# Fitting a minibinder to a PilZ domain-containing protein

A tryptophan on a β-strand sits in the middle of this binding site, flanked by small and branched nonpolar residues, with charged side chains farther out. The target is a PilZ domain-containing protein from the Parcubacteria group, and the sequence used here may be just one domain of it.

Target sequence: MNHGDERRKSYRANCNLNVGVSGDGKEVRAESLDISETGFKLRSHRRFVPDTRYELSFTLSPEVANIDCVATVAWINKIDDPDIFLTGFTFSEMSQENLLKIRQFIEEKGNSQDDI

Starting minibinder, 79 residues: SEEEFERRFYEVARRLLEEGEGMSDEEYDRLVEEMKNLLIARGVFVYPSDNAIKEFLEEGREEGMSPEEFLEFIRNEAQ

Here is the predicted structure of the unmutated complex.
């Protein structure tokens, strides 16, 4: 069934997820500020390396199984605090099953945030 | 100045969004580099990768964004 309110792939839902970011056998905890079907923005004390692939692990809600994926650093910005970074990640390896979980999460968040 | 940045950014963005599919790879890469440098010089990003700029442009073309909408889209991505 087709409906006229299909959201863009780049539409981002606000969230606060704890994300494990792994590279070279080390894991760093970061906080997501949003999520879309194509990536998300993480806040952390670590400056990640541009154009580098990292393994990510996060859970969307207690009822959804953990998501493991690979993402690539797309951009880096710095908040006024010199120890806090924002990093844009683009999902590089994301299973279709996990993508559908993200899509459903975004739709649920959009309904609860944008409804009157 | 913000006015000079916007004028040049809109010119580069218009060309990439409207003409990019018919543009030579060399000219495309040159304009992408210019856009990247403009965004860095203005402080929109500390570091945007070349691939990130190209992905932003692909989305802008798919969505039919004007240069003004595209700049706002990028600024929203950066914060």
């Amino acid at each position: 069934m087709n409906h006229g309110d299909e959201r863009r792939k780049s539409y981002r839902a606000n969230c606060n997820l704890n994300v494990g970011v792994s590279g070279d056998g080390k894991e760093v905890r970061a906080e997501s500020l949003d999520i879309s079907e194509t990536g998300f923005k993480l806040r952390s004390h670590r400056r990640f390396v541009p154009d580098t692939r990292y393994e990510l692990s996060f859970t969307l809600s207690p009822e959804v199984a953990n998501i493991d994926c690979v993402a690539t650093v797309a951009w880096i910005n710095k908040i006024d605090d010199p120890d806090i970074f924002l990093t844009g990640f683009t999902f590089s390896e994301m299973s279709q099953e996990n993508l559908l979980k993200i899509r459903q999460f975004i739709e649920e968040k959009g309904n609860s945030q944008d409804d009157i | 100045s913000e006015e000079e940045f916007e004028r040049r950014f809109y010119e580069v963005a218009r060309r990439l969004l409207e003409e990019g599919e018919g543009m030579s790879d060399e000219e495309y890469d040159r304009l992408v580099e210019e856009m990247k440098n403009l965004l860095i010089a203005r402080g929109v990003f500390v570091y945007p990768s070349d691939n990130a700029i190209k992905e932003f442009l692909e989305e802008g073309r798919e969505e039919g964004m004007s240069p003004e909408e595209f700049l706002e889209f990028i600024r929203n991505e950066a914060q």

In the starting model, a short binder strand pairs with the target's strand. Binder V46 and Y47 make backbone hydrogen bonds with target I76, binder S49 does so with target A74, and binder F45 rests on the target's tryptophan, W75. The binder's third and fourth helices and its C-terminus add mostly polar contacts.

All structures and binding effects here are computed estimates that only experiments could confirm. Every edit is in the binder, and each mutant is built on and compared with the working design, the best one so far.

## The loop before the strand and the flanking helices

What does F45Y do in the loop leading into the binder's strand?

Computed binding goes down. F45 lies against target W75, whereas the tyrosine mutant cannot be placed reliably on the target. The only addition is a hydroxyl, which suggests that a polar group is unwelcome on this ring.

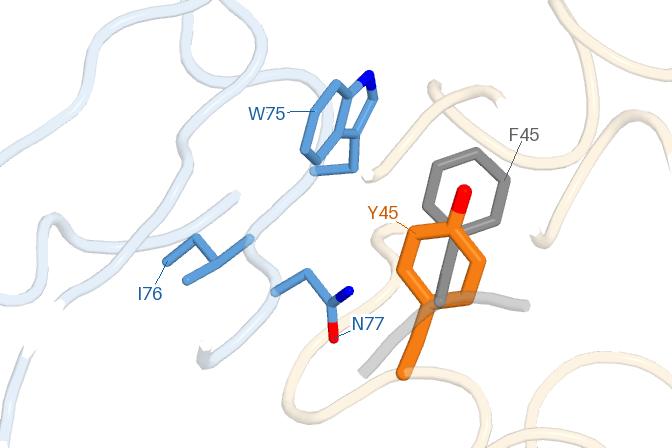
F45Y beside target W75, I76 and N77, with the old side chain in gray, the new one in orange and target residues in blue. In every panel, a dashed line is a polar contact in that particular model; only those that persist from model to model count as bonds in the text.

How do E59Y in the third helix and A78R in the fourth fare together?

The mutant ranks lower. In the working design, E59 hydrogen-bonds to target S10 and the backbone of A78 to target N77. With the two larger side chains, the binding arrangement becomes uncertain, and either edit could be responsible.

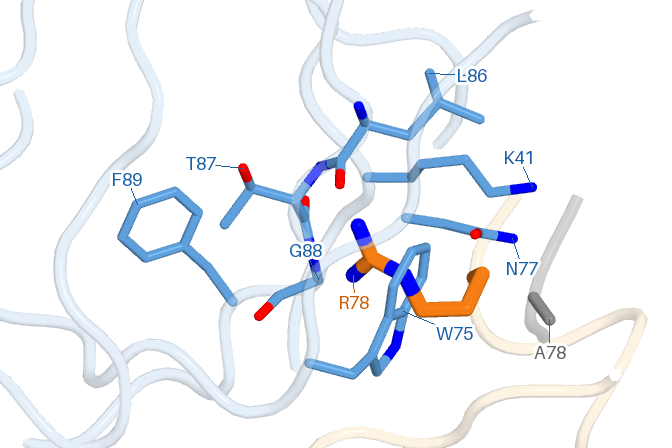
A78R, with the mutant laid onto the earlier design's pose, near target K41, W75, N77 and L86.

What about E59L alone?

It is predicted to be damaging. Leucine's side chain cannot make the glutamate's hydrogen bond to target S10, and no dependable model of the complex emerges. A nonpolar group may be a poor match for these polar surroundings.

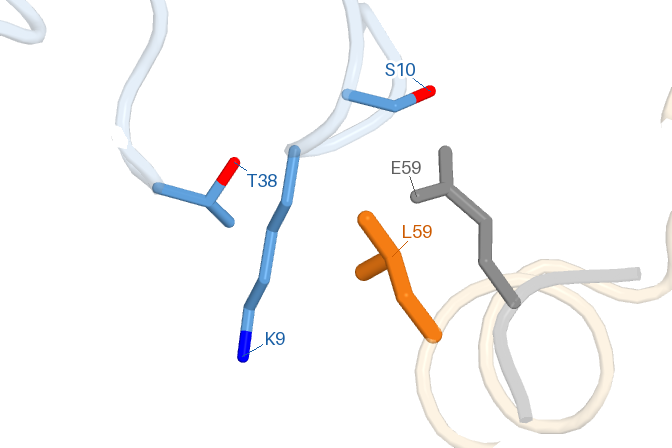
E59L near target K9, S10 and T38.

What happens when F45V is paired with A78M?

Computed binding falls, and the binder's position is left in doubt. Valine offers less surface than the ring that meets target W75, while methionine adds bulk where the binder's backbone bonds to target N77. Both are plausible costs, but this mutant cannot separate them.

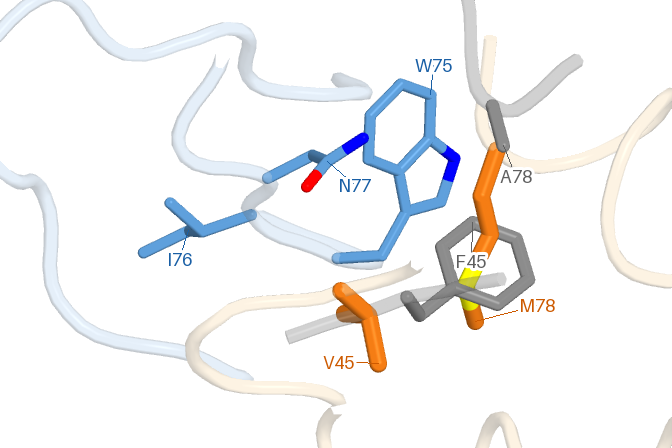
F45V and A78M with target W75, I76 and N77.

How does the binder respond to E55Y and E77F, in its third and fourth helices?

It ranks lower. E55 hydrogen-bonds to target T90, and E77 forms a salt bridge with target R12. The aromatic replacements remove both negative charges, and the mutant has no clear docking geometry. Losing either polar pairing might account for the drop.

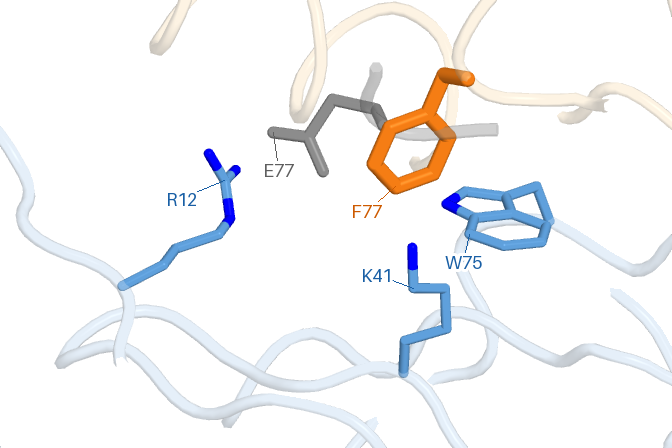
E77F near target R12, K41 and W75.

What does reversing a charge with E59R do?

The edit is predicted to be tolerated, ranking about level with the working design, and is not kept. Arginine gives up the hydrogen bond to target S10 and finds no lasting partner. That bond therefore looks dispensable, and leucine's earlier cost more likely reflects its nonpolar character.

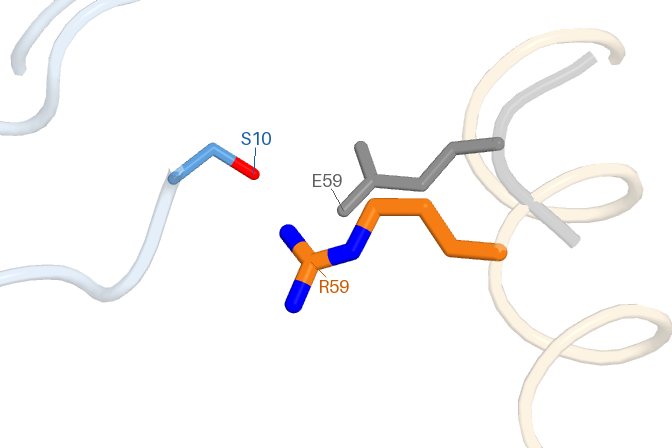
E59R beside target S10.

Where does A52M, in the third helix, leave the design?

Computed binding goes down. The methyl group of A52 nestles against target A74, and with methionine there is no trustworthy placement of the binder. Two alanines in contact imply a close approach, so a longer side chain may lack room.

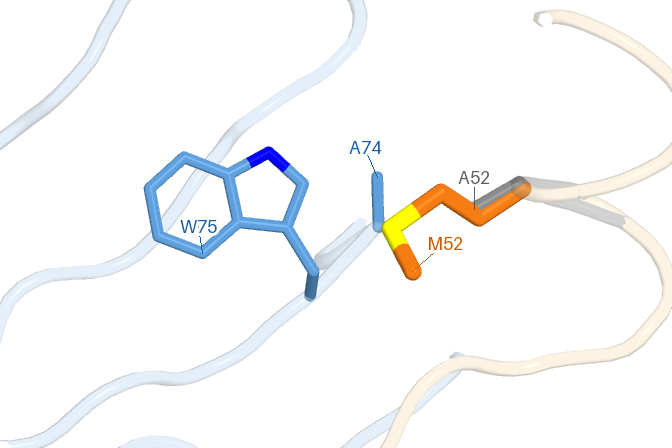
A52M, with the mutant laid onto the earlier design's pose, next to target A74 and W75.

## Along the paired strands

What comes of S49N, in the loop just after the binder's strand?

Computed binding goes up sharply, and this mutant becomes the working design. N49 keeps the backbone pairing with target A74. In place of serine's additional bond to that residue, it lies against A74 and hydrogen-bonds to target D51 and the backbone of target V73. The longer amide side chain probably reaches partners that a serine hydroxyl cannot. Nearby, the backbone of binder V46 gains a hydrogen bond to target N77.

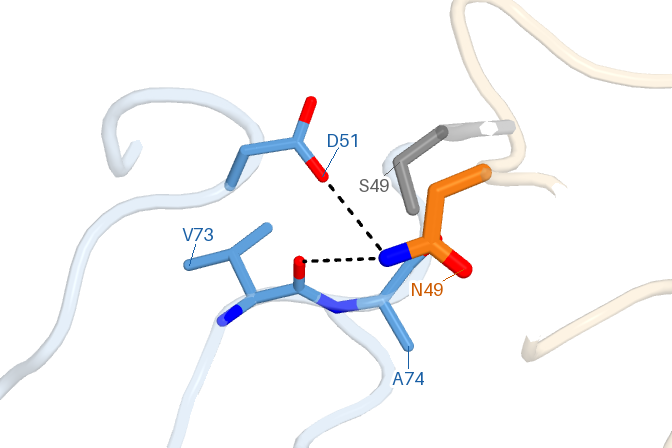
S49N with target D51, V73 and A74.

With N49 in place, how does V46W fare on the strand itself?

It ranks far lower. V46 pairs with the backbone of target I76, and both touches and hydrogen-bonds to target N77. The tryptophan mutant yields no reliable complex to inspect. Valine's compact, branched shape favors strands, so the large ring may make this pairing harder to form.

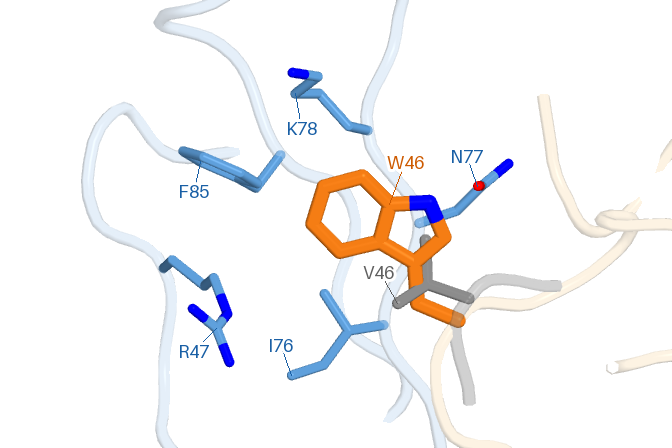
V46W among target R47, I76, N77, K78 and F85.

And if V46W comes with Y47W?

Computed binding goes down, though less steeply. Both residues keep their backbone bonds to target I76. W46 meets target R47, I76 and F85, while W47 loses tyrosine's hydrogen bond to target D51 and adds contact with target W75 and I76. Binder E59 and E63 also pick up target S10 and R8, respectively. Y47W seems to soften the cost of V46W, but the added contacts do not add up to a better design.

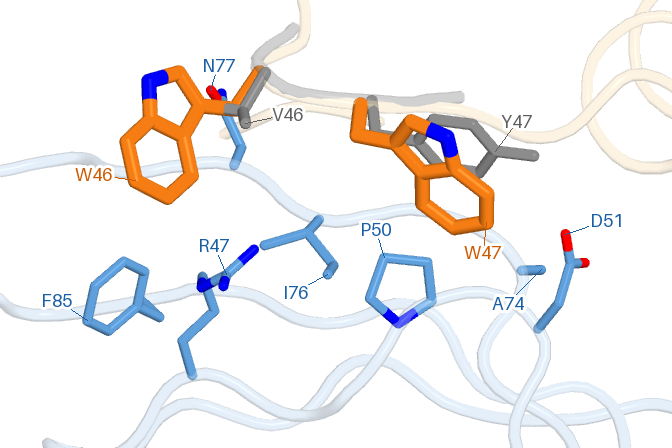
V46W and Y47W with target R47, P50, D51, I76 and F85.

## The helices and the C-terminus

What is the effect of E62M in the third helix with Q79D at the chain's end?

The pair is predicted to be severely damaging. E62 only grazes target K9, and Q79 bonds to target K41 through its backbone. The mutant's binding mode is unresolved, and those modest contacts do not explain so large a loss.

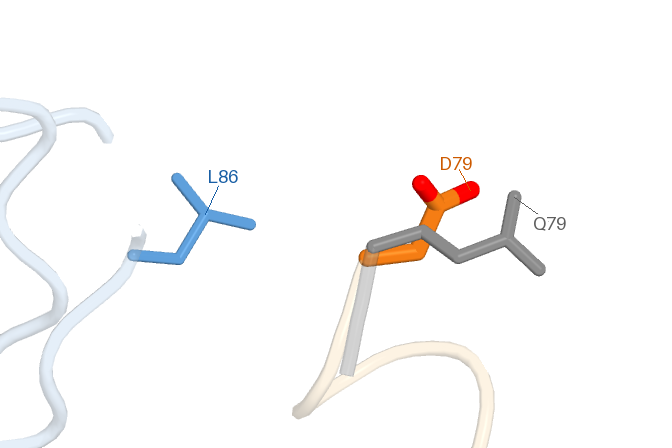
Q79D near target L86.

How about G22L in the first helix together with E62D?

This mutant ranks far lower and has no well-defined position on the target. G22 makes no regular target contact, and E62D merely shortens an acidic side chain near target K9. Replacing glycine might disturb the binder's own fold, but neither edit is tested alone.

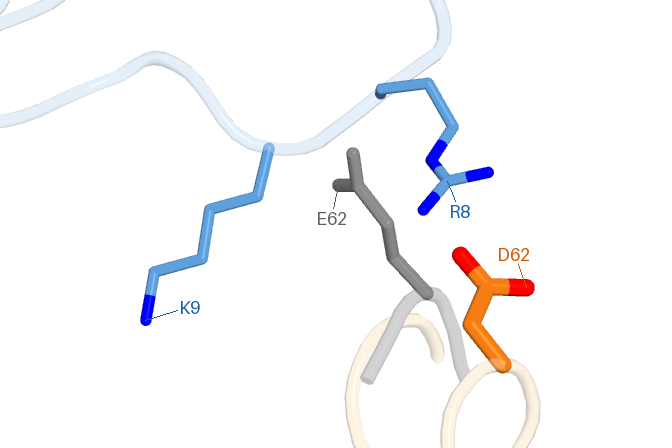
E62D near target R8 and K9.

What does adding a hydroxyl with A78S do?

Computed binding drops. Serine preserves this position's backbone hydrogen bond to target N77, but binder V46 loses its own bond to the same residue. A small change in the fourth helix may thus be felt at the strand.

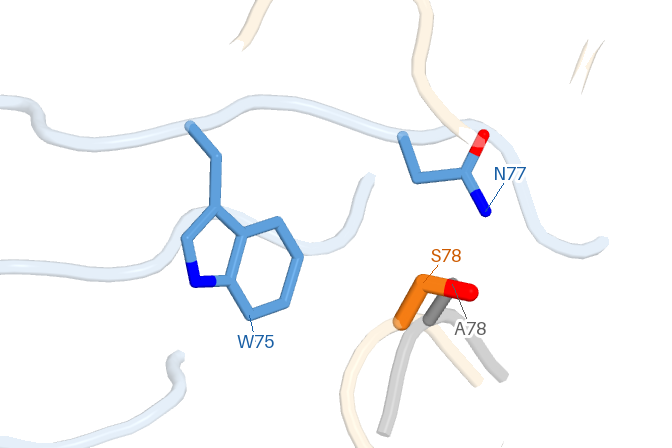
A78S beside target W75 and N77.

## The strand across from target W75

What follows from P48V, within the binder's strand?

The mutant ranks far higher, so V48 joins N49 in the working design. Proline only brushes target A74 and W75, whereas valine settles against W75, and neighboring binder Y47 gains contact with both. Valine suits an extended backbone better than proline does, so it probably improves the strand's shape as well as supplying nonpolar surface.

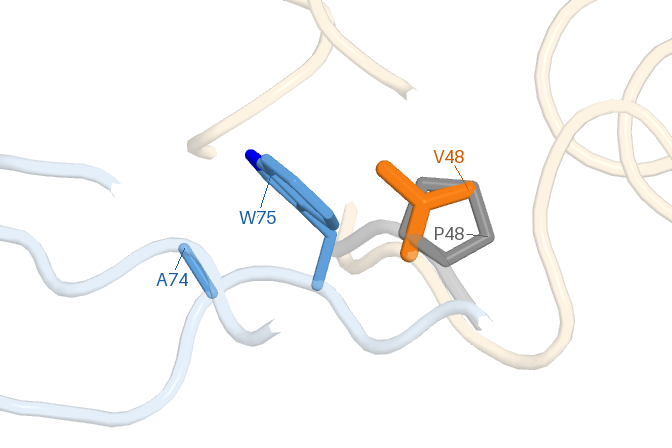
P48V with target A74 and W75.

How does Y47W fare alongside A41G, in the second helix?

Computed binding goes up, and both edits are carried forward. W47 retains the backbone bond to target I76 and the packing against target P50, A74, W75 and I76. It trades the hydrogen bond to target D51 for packing against D51 and target V73. Binder position 41 has no consistent target contact before or after. The broader ring is a plausible source of the gain, though a contribution from A41G cannot be excluded.

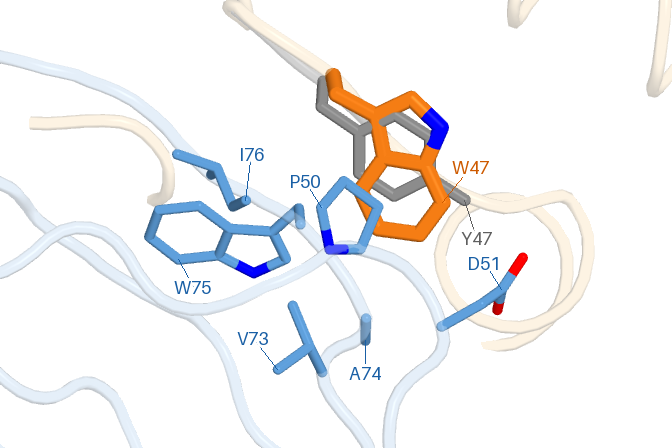
Y47W among target P50, D51, V73, A74, W75 and I76.

## Around the edges of the strand pair

What do F56Y and E62L do in the third helix?

Together they are predicted to be damaging. Binder position 56 goes from skimming target W75 to hydrogen-bonding with it, and L62 reaches target E6 where the glutamate has no stable partner. However, binder A52 loses contact with target A74, so the new interactions may come at the expense of the helix's fit.

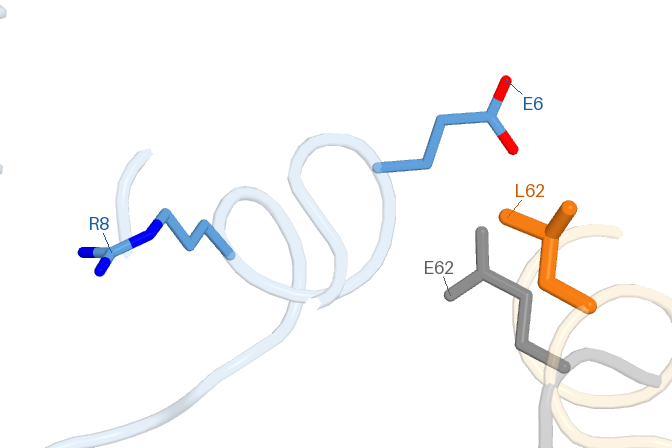
E62L near target E6 and R8.

What about Q79E at the C-terminus?

Computed binding is essentially unchanged, and the working design keeps Q79. Either residue hydrogen-bonds to target K41 through its backbone, which may be why swapping the amide for an acid of similar length matters little.

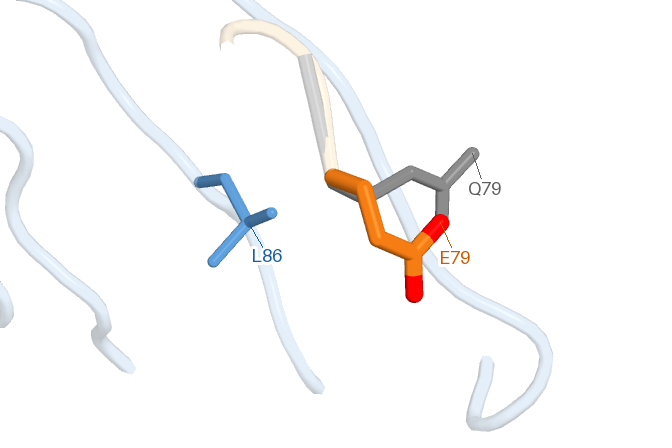
Q79E near target L86.

How do F45H in the loop and E59I in the third helix combine?

The mutant ranks far lower. Histidine still lies against target W75, and I59 contacts target Y11 in place of glutamate's faint contact with target S10. Binder V46 loses its backbone hydrogen bond to target N77. A more polar ring at 45 and a nonpolar residue at 59 both echo earlier losses, though their shares here are unknown.

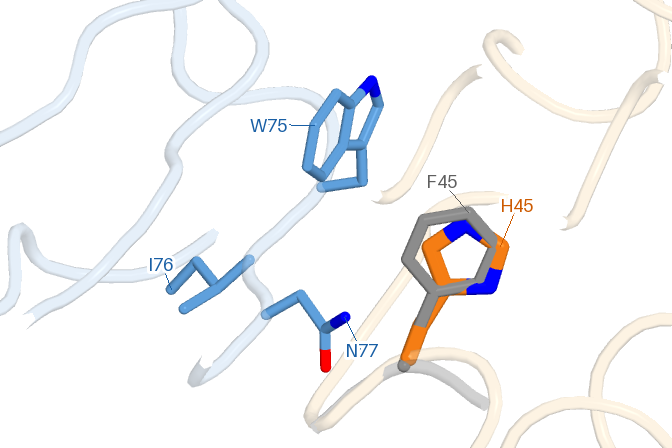
F45H beside target W75, I76 and N77.

## The whole interface

The best design overall carries A41G, Y47W, P48V and S49N. It ranks far higher than the start, and its interface is predicted with confidence.

Final sequence: SEEEFERRFYEVARRLLEEGEGMSDEEYDRLVEEMKNLLIGRGVFVWVNDNAIKEFLEEGREEGMSPEEFLEFIRNEAQ

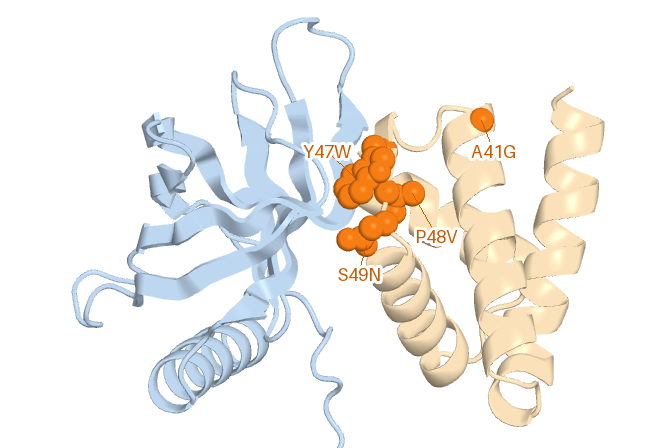
The final complex, with the target in pale blue, the binder in pale orange and side chains that differ from the start as orange spheres.

What does this target want from a binder?

The predictions favor a short segment, binder positions 46 to 49, whose backbone bonds to target A74, I76 and N77. Along it they prefer compact valine over tryptophan at 46, and a strand-friendly nonpolar residue at 48 to meet target W75. At 49 they favor asparagine, which can reach target D51. A broad aromatic ring at 47 covers the patch around target P50 and I76, although tryptophan is tested there only alongside other edits.

Around this core, the models favor keeping the binder's phenylalanine at 45, small alanines at 52 and 78, and a charged residue of either sign at 59. Binder E77 retains its salt bridge to target R12, though its individual value is untested. The predictions argue against proline within the strand, polar rings at 45, and replacing helical glutamates with nonpolar residues, a caution drawn mostly from paired edits. Extra contacts at the rim are no guarantee of stronger predicted binding, and the largest computed gains come from improving the fit along the paired strands.